Side-chain swaps in a nanobody modelled against a Lishizhenia HEAT repeat protein

The target is a HEAT repeat-containing protein from Lishizhenia, possibly just one domain of it.

Target sequence: MRSDYTPAEIEAFVLDFRKYRHVKETIGLAKNTEFLKALANIALRTTYPFPEYSTWYLSKVAEAKSYPLHTIQKELLDLYLNHENPGLQRNVLKSLTFCPLIAYKQGEFLDKLFKDLAAAEVKVAVKVHALENLQKFIPNYPELLGEIKQIMEMQQDNFTPAIRARYKAFCKKNKM

Starting nanobody, numbered sequentially like the target: EVQLVESGGGLVQAGGSLRLSCVASGITIRRRLMAWYRQPPGNERDWVATIFGDDTGEADSVKGRFTVSRDNAKNTLYLQMNSLEPEDTATYYCWDFRNKIWGQGTLVTVSS

Co-folded model of the target and the binder:
Amino acid sequence: MRSDYTPAEIEAFVLDFRKYRHVKETIGLAKNTEFLKALANIALRTTYPFPEYSTWYLSKVAEAKSYPLHTIQKELLDLYLNHENPGLQRNVLKSLTFCPLIAYKQGEFLDKLFKDLAAAEVKVAVKVHALENLQKFIPNYPELLGEIKQIMEMQQDNFTPAIRARYKAFCKKNKM
Amino acid sequence: EVQLVESGGGLVQAGGSLRLSCVASGITIRRRLMAWYRQPPGNERDWVATIFGDDTGEADSVKGRFTVSRDNAKNTLYLQMNSLEPEDTATYYCWDFRNKIWGQGTLVTVSS
Repeated sequence: MRSDYTPAEIEAFVLDFRKYRHVKETIGLAKNTEFLKALANIALRTTYPFPEYSTWYLSKVAEAKSYPLHTIQKELLDLYLNHENPGLQRNVLKSLTFCPLIAYKQGEFLDKLFKDLAAAEVKVAVKVHALENLQKFIPNYPELLGEIKQIMEMQQDNFTPAIRARYKAFCKKNKM
Repeated sequence: EVQLVESGGGLVQAGGSLRLSCVASGITIRRRLMAWYRQPPGNERDWVATIFGDDTGEADSVKGRFTVSRDNAKNTLYLQMNSLEPEDTATYYCWDFRNKIWGQGTLVTVSS
């Protein structure tokens, strides 16, 4: 039998967040796919703080570029597609920015990225990372630039500095 | 009552090796998420290595030199330390993430 943790150990690890921030420990364990899956699995709970804190740890693994997040990329995609928690969505999309596109649920991913980019109620941090992930589709689907432009320009009057800067960078990169 | 008791520390020359032990009582360490930390003189405790089931993770400063393992029959966690450097001088502690329990520590001194 391979899997060697109980939910209680992962719960305690995640709940220490406010006091101990186990960033080094998480990055050190990131080579182990089962540990990463355990973090992704505990994020499925709707109870605060599990969605936010566990996916925050995963985003730190992604930022460190120590990289075995591609080994749980299907789990990350399922979290983004099936959970509405804004903190989780921000952290998961940030994590996916560092991952290549894969075929698994790619159409659903693309559709939700556009939905979140367009929706007035979606947090700016989610929209920033949605735009970053949409960039990955452009080499193979340059026709998407027109739809992205339309959606973003419909929202220009409401841009915060963050999304304005990101969209400006996106336009420059794509020569719009 | 949960107790963790570290042992195996001592004085060792640079380049040498030591094996630390952490005997647990009141819990079964089988598959448990546990770690080694160290506290250099005058500094805060710092993470060294973690074991989670059969999987391990190590701090960059000890990667390739230190190995964490466990013996379920003896309910004991191990830290094998090779190629020791003076910077490894510290009191080493065993940690149980679930109960948030430290052992008393075992002192390792690495002389140059």

All structures and binding effects here are inferred by computation, not measured.

The first trial is F97I, in the nanobody's CDR3, where Phe97 lies against the target's Phe13 and His22. Predicted affinity drops sharply relative to the parent sequence, meaning the best design so far. The variant has no reliable pose, so its contacts are unknown, but a branched isoleucine may be a poor substitute for a flat ring between two other rings.

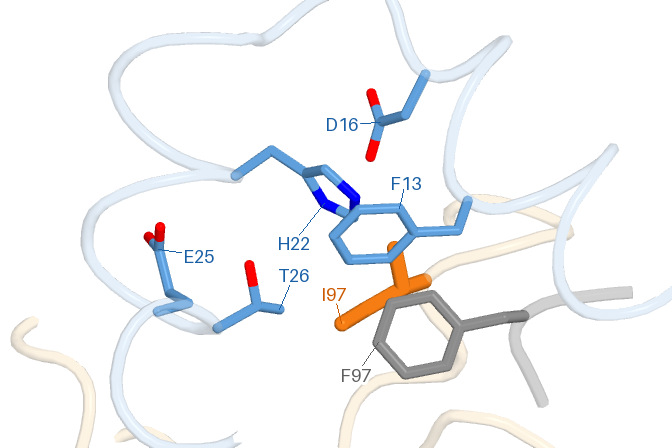
F97I near the target's Phe13 and His22, with the old side chain gray, the new one orange and target residues blue. Only one of the repeated predictions is pictured each time, with dashes for its possible hydrogen bonds; the description keeps to bonds found in a majority of the models.

G57Y changes a CDR2 glycine that only grazes the target's Gly28, Leu29 and Lys31. Judged against the parent sequence, it confers weaker predicted binding. The model cannot place this variant with confidence, and there may simply be no room for tyrosine.

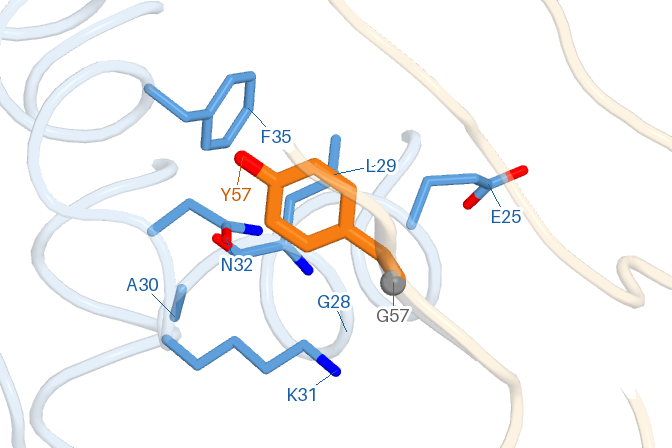
G57Y laid onto the parent's pose, near target residues Gly28, Leu29 and Lys31.

K100S replaces a CDR3 lysine that rests on the target's Asp16 and forms a salt bridge with it. Per the model, the swap lowers affinity greatly. No dependable pose emerges, though serine plainly has neither the reach nor the charge to keep that bridge.

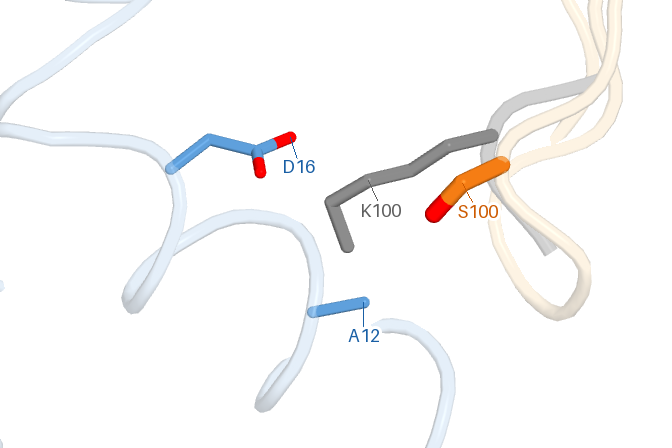
K100S laid onto the parent's pose, beside the target's Ala12 and Asp16.

F97L puts leucine in place of the ring that meets the target's Phe13 and His22. The modelled complex is much looser than with the parent sequence. Its geometry is unresolved, but with both leucine and isoleucine falling short, hydrophobicity alone seems insufficient here.

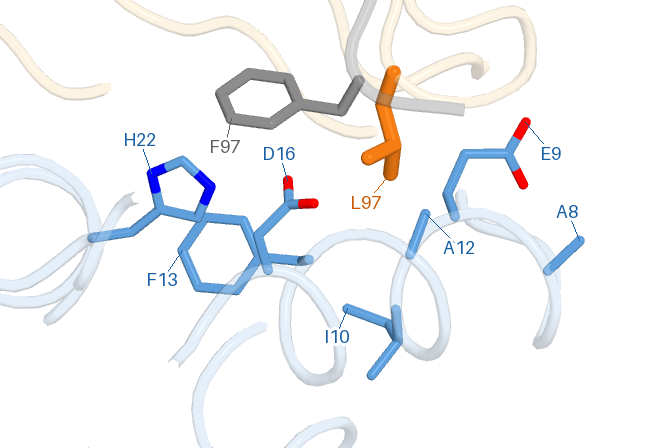
F97L laid onto the parent's pose, near the target's Phe13 and His22.

G57H revisits the glycine that skims target residues Gly28, Leu29 and Lys31. Predicted binding deteriorates badly. Again the pose is uncertain, and a smaller, more polar ring than tyrosine appears no easier to accommodate.

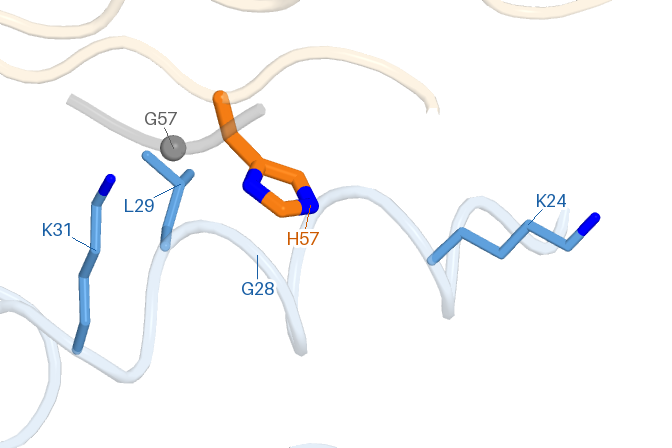
G57H with target residues Gly28, Leu29 and Lys31.

G53L alters another CDR2 glycine, one in marginal contact with the target's Asp4. Computed affinity increases, and this variant becomes the parent sequence. Leu53 packs against the target's Tyr5 and Glu9, probably filling space that glycine left empty. The charged contacts also rearrange. The binder's Arg31 moves its salt bridge from the target's Asp4 to Glu9 and hydrogen-bonds to the Asp4 backbone, while the binder's Arg32 and Asp46 lose their bridges to Glu9 and Lys24, respectively. The gain may therefore reflect more than the leucine's own packing.

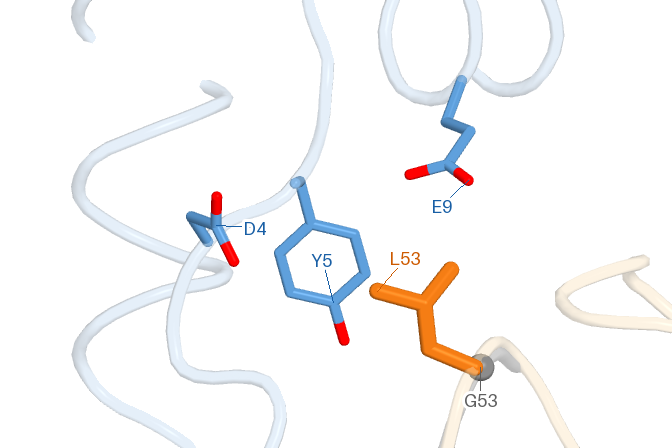
G53L with the old binder laid onto the new pose, beside the target's Asp4, Tyr5 and Glu9.

L53F enlarges that new leucine, which sits on the target's Tyr5 and Glu9. Set against the Leu53 parent sequence, it confers diminished binding in the model. There is no trustworthy pose to inspect, but the space that accepts leucine may be too small or the wrong shape for a rigid ring.

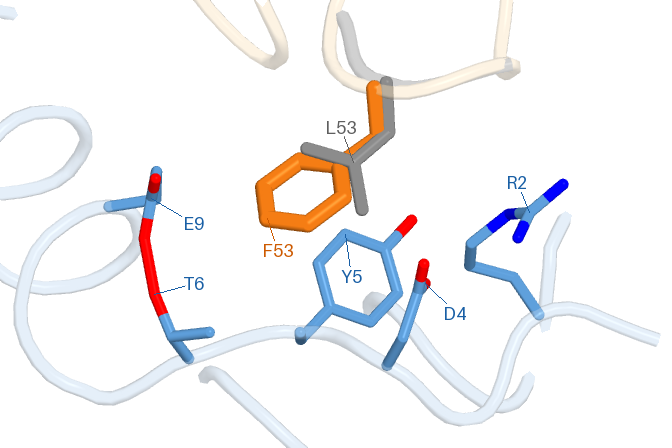
L53F near target residues Asp4, Tyr5 and Glu9.

G57R replaces the binder's Gly57, which now brushes only the target's Gly28. The prediction is that it lowers affinity steeply. The variant finds no settled position. Since a flexible, charged chain fails as the rings do, bulk itself is the likely problem, or else the backbone needs a conformation that favors glycine.

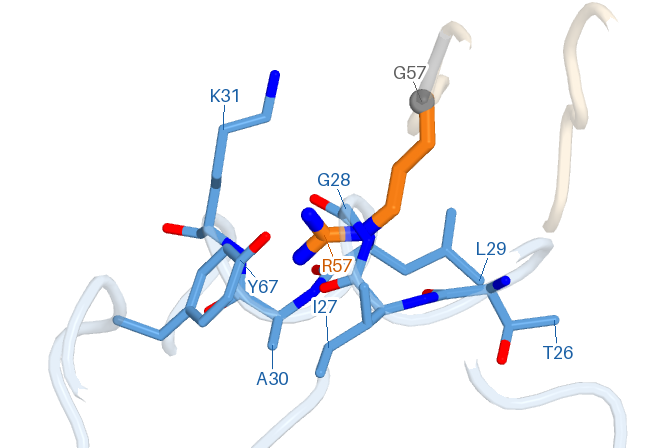
G57R laid onto the parent's pose, near the target's Gly28, Leu29 and Lys31.

F97L comes up again in the Leu53 background, where Phe97 leans on the target's His22. The predicted complex is far looser than with the parent sequence. As before, no convincing pose results, so the apparent need for the ring survives the change in CDR2.

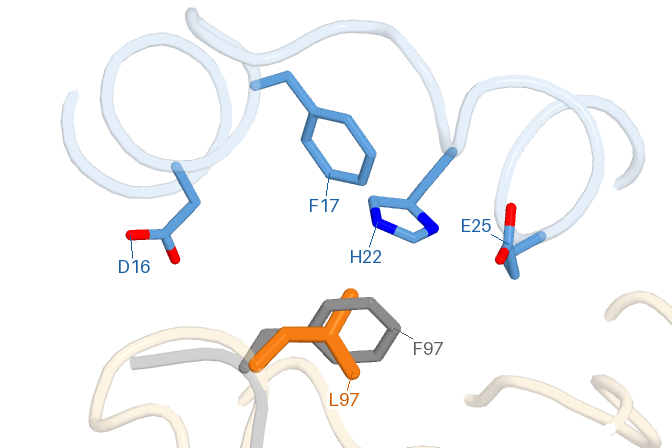
F97L with target residues Asp16, Phe17, His22 and Glu25.

F52N swaps a CDR2 phenylalanine surrounded by the target's Tyr5, Glu9, Phe13, Leu29 and Phe35. Modelled binding falls a long way. The pose is undetermined, but a small polar amide would be expected to fill this largely hydrophobic patch poorly.

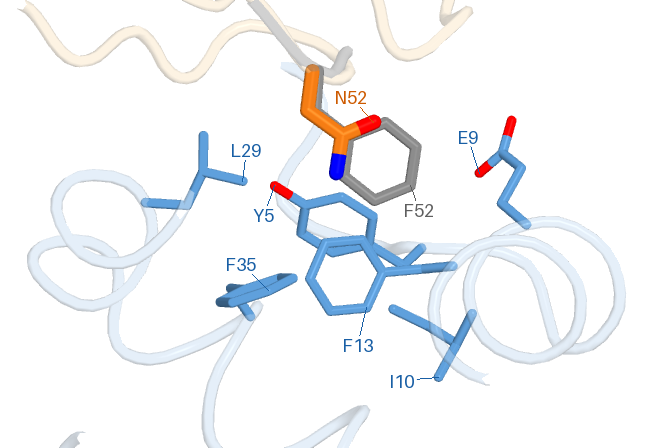
F52N laid onto the parent's pose, among the target's Tyr5, Glu9, Phe13, Leu29 and Phe35.

D55L replaces a CDR2 aspartate that hydrogen-bonds to the target's Tyr5 and Asn32 and rests against the latter. Predicted affinity rises substantially, and the G53L+D55L design becomes the parent sequence. Leu55 packs on the target's Tyr5, Leu29, Asn32 and Phe35. Covering these mostly nonpolar neighbors with hydrocarbon, without having to strip water from a carboxylate, is probably worth more than the lost hydrogen bonds. Next door, the binder's Asp54 gains contact with the target's Arg2 and Tyr5, including a hydrogen bond to the tyrosine. Meanwhile the binder's Phe52 leaves Tyr5 and Glu9, and its Arg31 releases the Asp4 backbone.

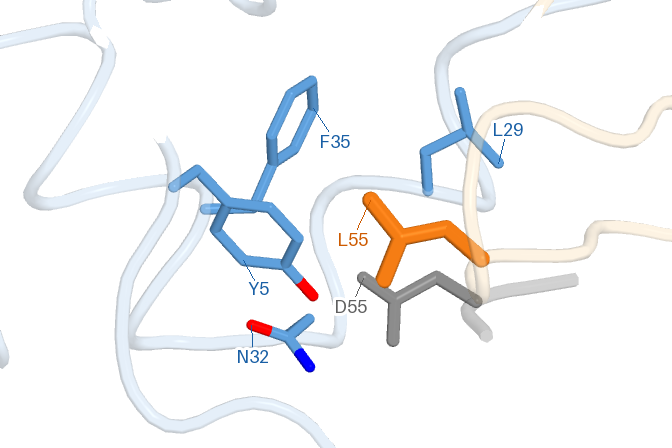
D55L among target residues Tyr5, Leu29, Asn32 and Phe35.

F97N puts an amide where the binder's Phe97 now lies against the target's His22 and Glu25. Judged against the new parent sequence, it confers much weaker computed binding. Asn97 does form a hydrogen bond to the target's Asp16, but the ring's packing is gone. Like the aliphatic swaps, this suggests that the broad aromatic face is what counts.

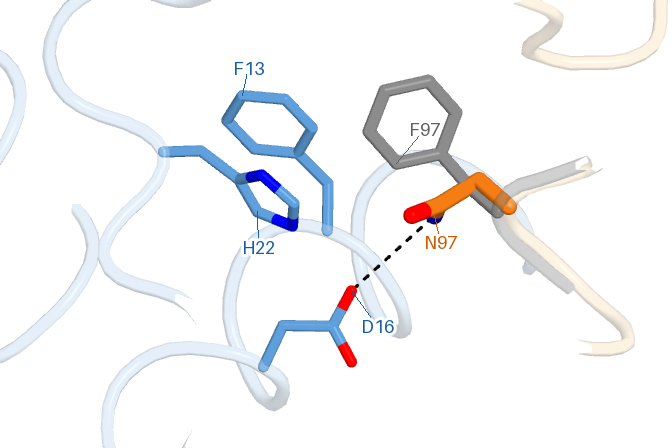
F97N with the old binder laid onto the new pose, near the target's Phe13, Asp16 and His22.

R98Y changes a CDR3 arginine that, in the current pose, lies along the target's Asp16 and pairs with its charge. Per the model, the swap cuts affinity heavily. Tyr98 makes no lasting contact, and the nanobody shifts. Its Leu33, Thr50 and Asp54 lose contacts with the target's Thr26, Glu25 backbone and Arg2, respectively. New contacts, including a salt bridge from the binder's Asp46 to the target's Lys24, evidently do not compensate. The arginine's charge pair probably helps hold the whole pose.

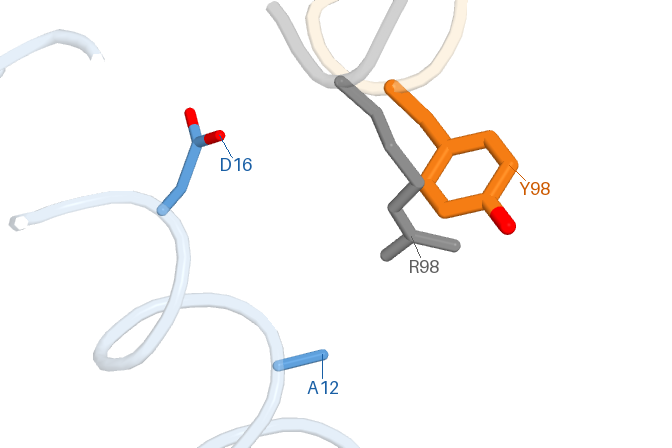
R98Y beside the target's Ala12 and Asp16.

D54E lengthens a CDR2 aspartate that packs on the target's Arg2 and Tyr5, hydrogen-bonding to the backbone of the first and also to the second. The complex is predicted to be looser than with the parent sequence. Glu54 keeps the Tyr5 contacts but loses Arg2. The charge is unchanged, so the extra methylene probably carries the carboxylate out of position.

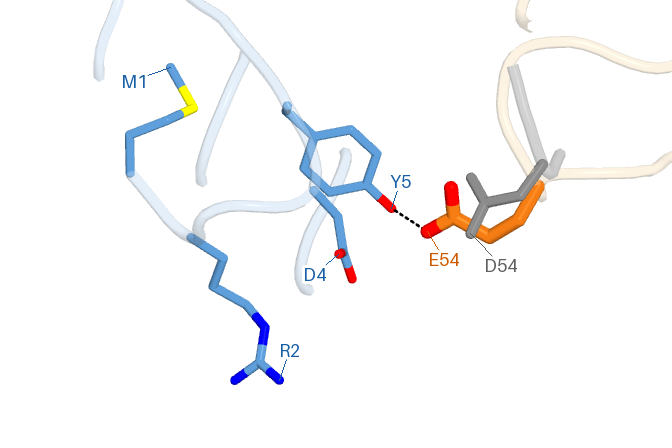
D54E with target residues Arg2, Asp4 and Tyr5.

T56F replaces a CDR2 threonine in glancing contact with the target's Gly28, Leu29 and Lys31. Predicted binding weakens. Phe56 touches the same residues just as lightly. The binder's Glu58 gains a salt bridge to the target's Lys31, but its Asp54 and Leu55 lose their packing on Arg2 and Leu29, respectively. The ring seems to unsettle its neighbors without finding a surface of its own.

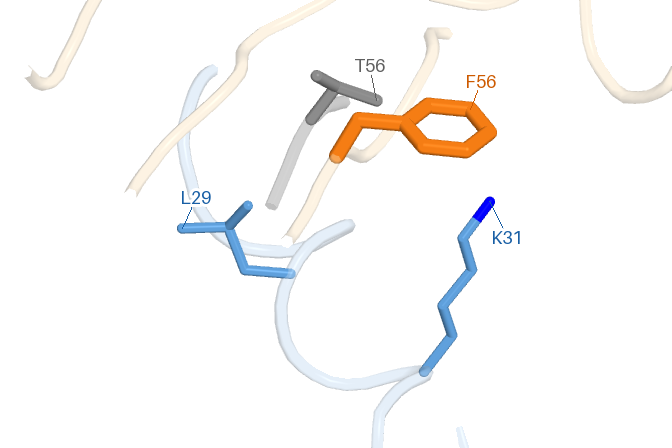
T56F near the target's Leu29 and Lys31.

F52I swaps the binder ring that now rests on the target's Phe13 and Phe35. Computed affinity decreases relative to the parent sequence. Ile52 packs instead on the target's Glu9, Ile10 and Leu29, and the pose shifts. Some framework and CDR2 contacts are gained, but the binder's Leu33, Thr50 and Asp54 lose the same contacts as with R98Y. Taken with F52N, this suggests that the position needs a ring able to reach both target phenylalanines.

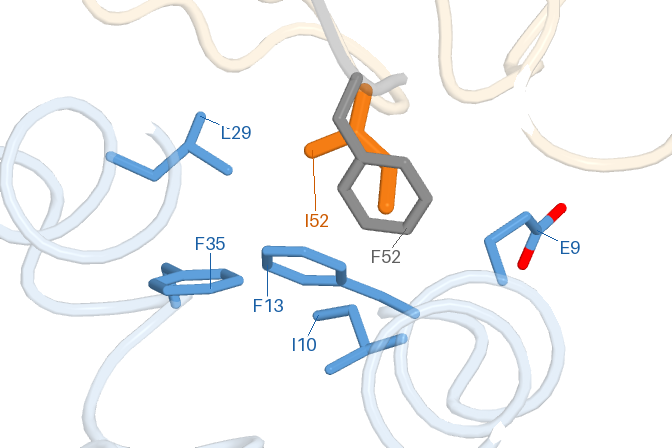
F52I among the target's Glu9, Ile10, Phe13, Leu29 and Phe35.

The best design overall is G53L+D55L. It is predicted to bind far better than the starting nanobody, although confidence in its modelled interface is only moderate.

Final sequence: EVQLVESGGGLVQAGGSLRLSCVASGITIRRRLMAWYRQPPGNERDWVATIFLDLTGEADSVKGRFTVSRDNAKNTLYLQMNSLEPEDTATYYCWDFRNKIWGQGTLVTVSS

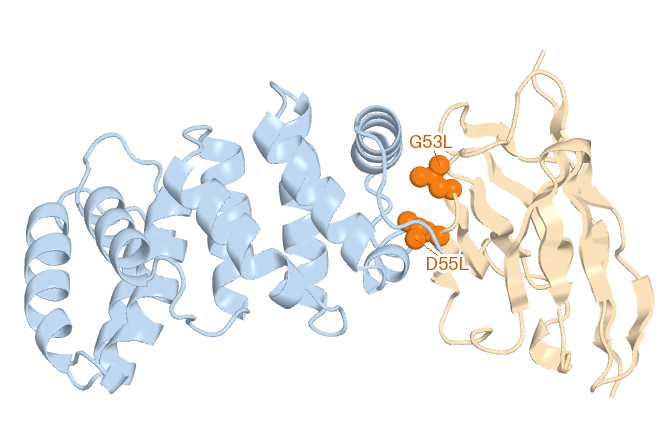
The whole final complex, with the target pale blue, the binder pale orange and the side chains changed by G53L+D55L as orange spheres.

For this target, the predictions favor a CDR2 that covers the hydrophobic surface around the target's Tyr5, Phe13, Leu29 and Phe35, with phenylalanine at binder position 52 and leucines at 53 and 55. Between the leucines, a short aspartate at 54 suits the target's Arg2 backbone and Tyr5. In CDR3 they favor phenylalanine at 97 against the target's His22, arginine at 98 opposite Asp16, and lysine at 100, which starts on Asp16 and ends hydrogen-bonded to Tyr20. The binder's Arg31, Leu33, Tyr37, Trp47 and Thr50 add contacts with the target's Glu9, Phe13, Asp16 and Lys24 to Thr26, though none was swapped to test its worth.

The predictions argue against giving up the rings at binder positions 52 and 97 or the long, positive side chains at 98 and 100. They also discourage a ring at 53 or 56, a longer acid at 54 and anything bulky at 57. A lightly touching residue is not necessarily room to build, since added size pays in these models only where it finds a matching surface to pack against.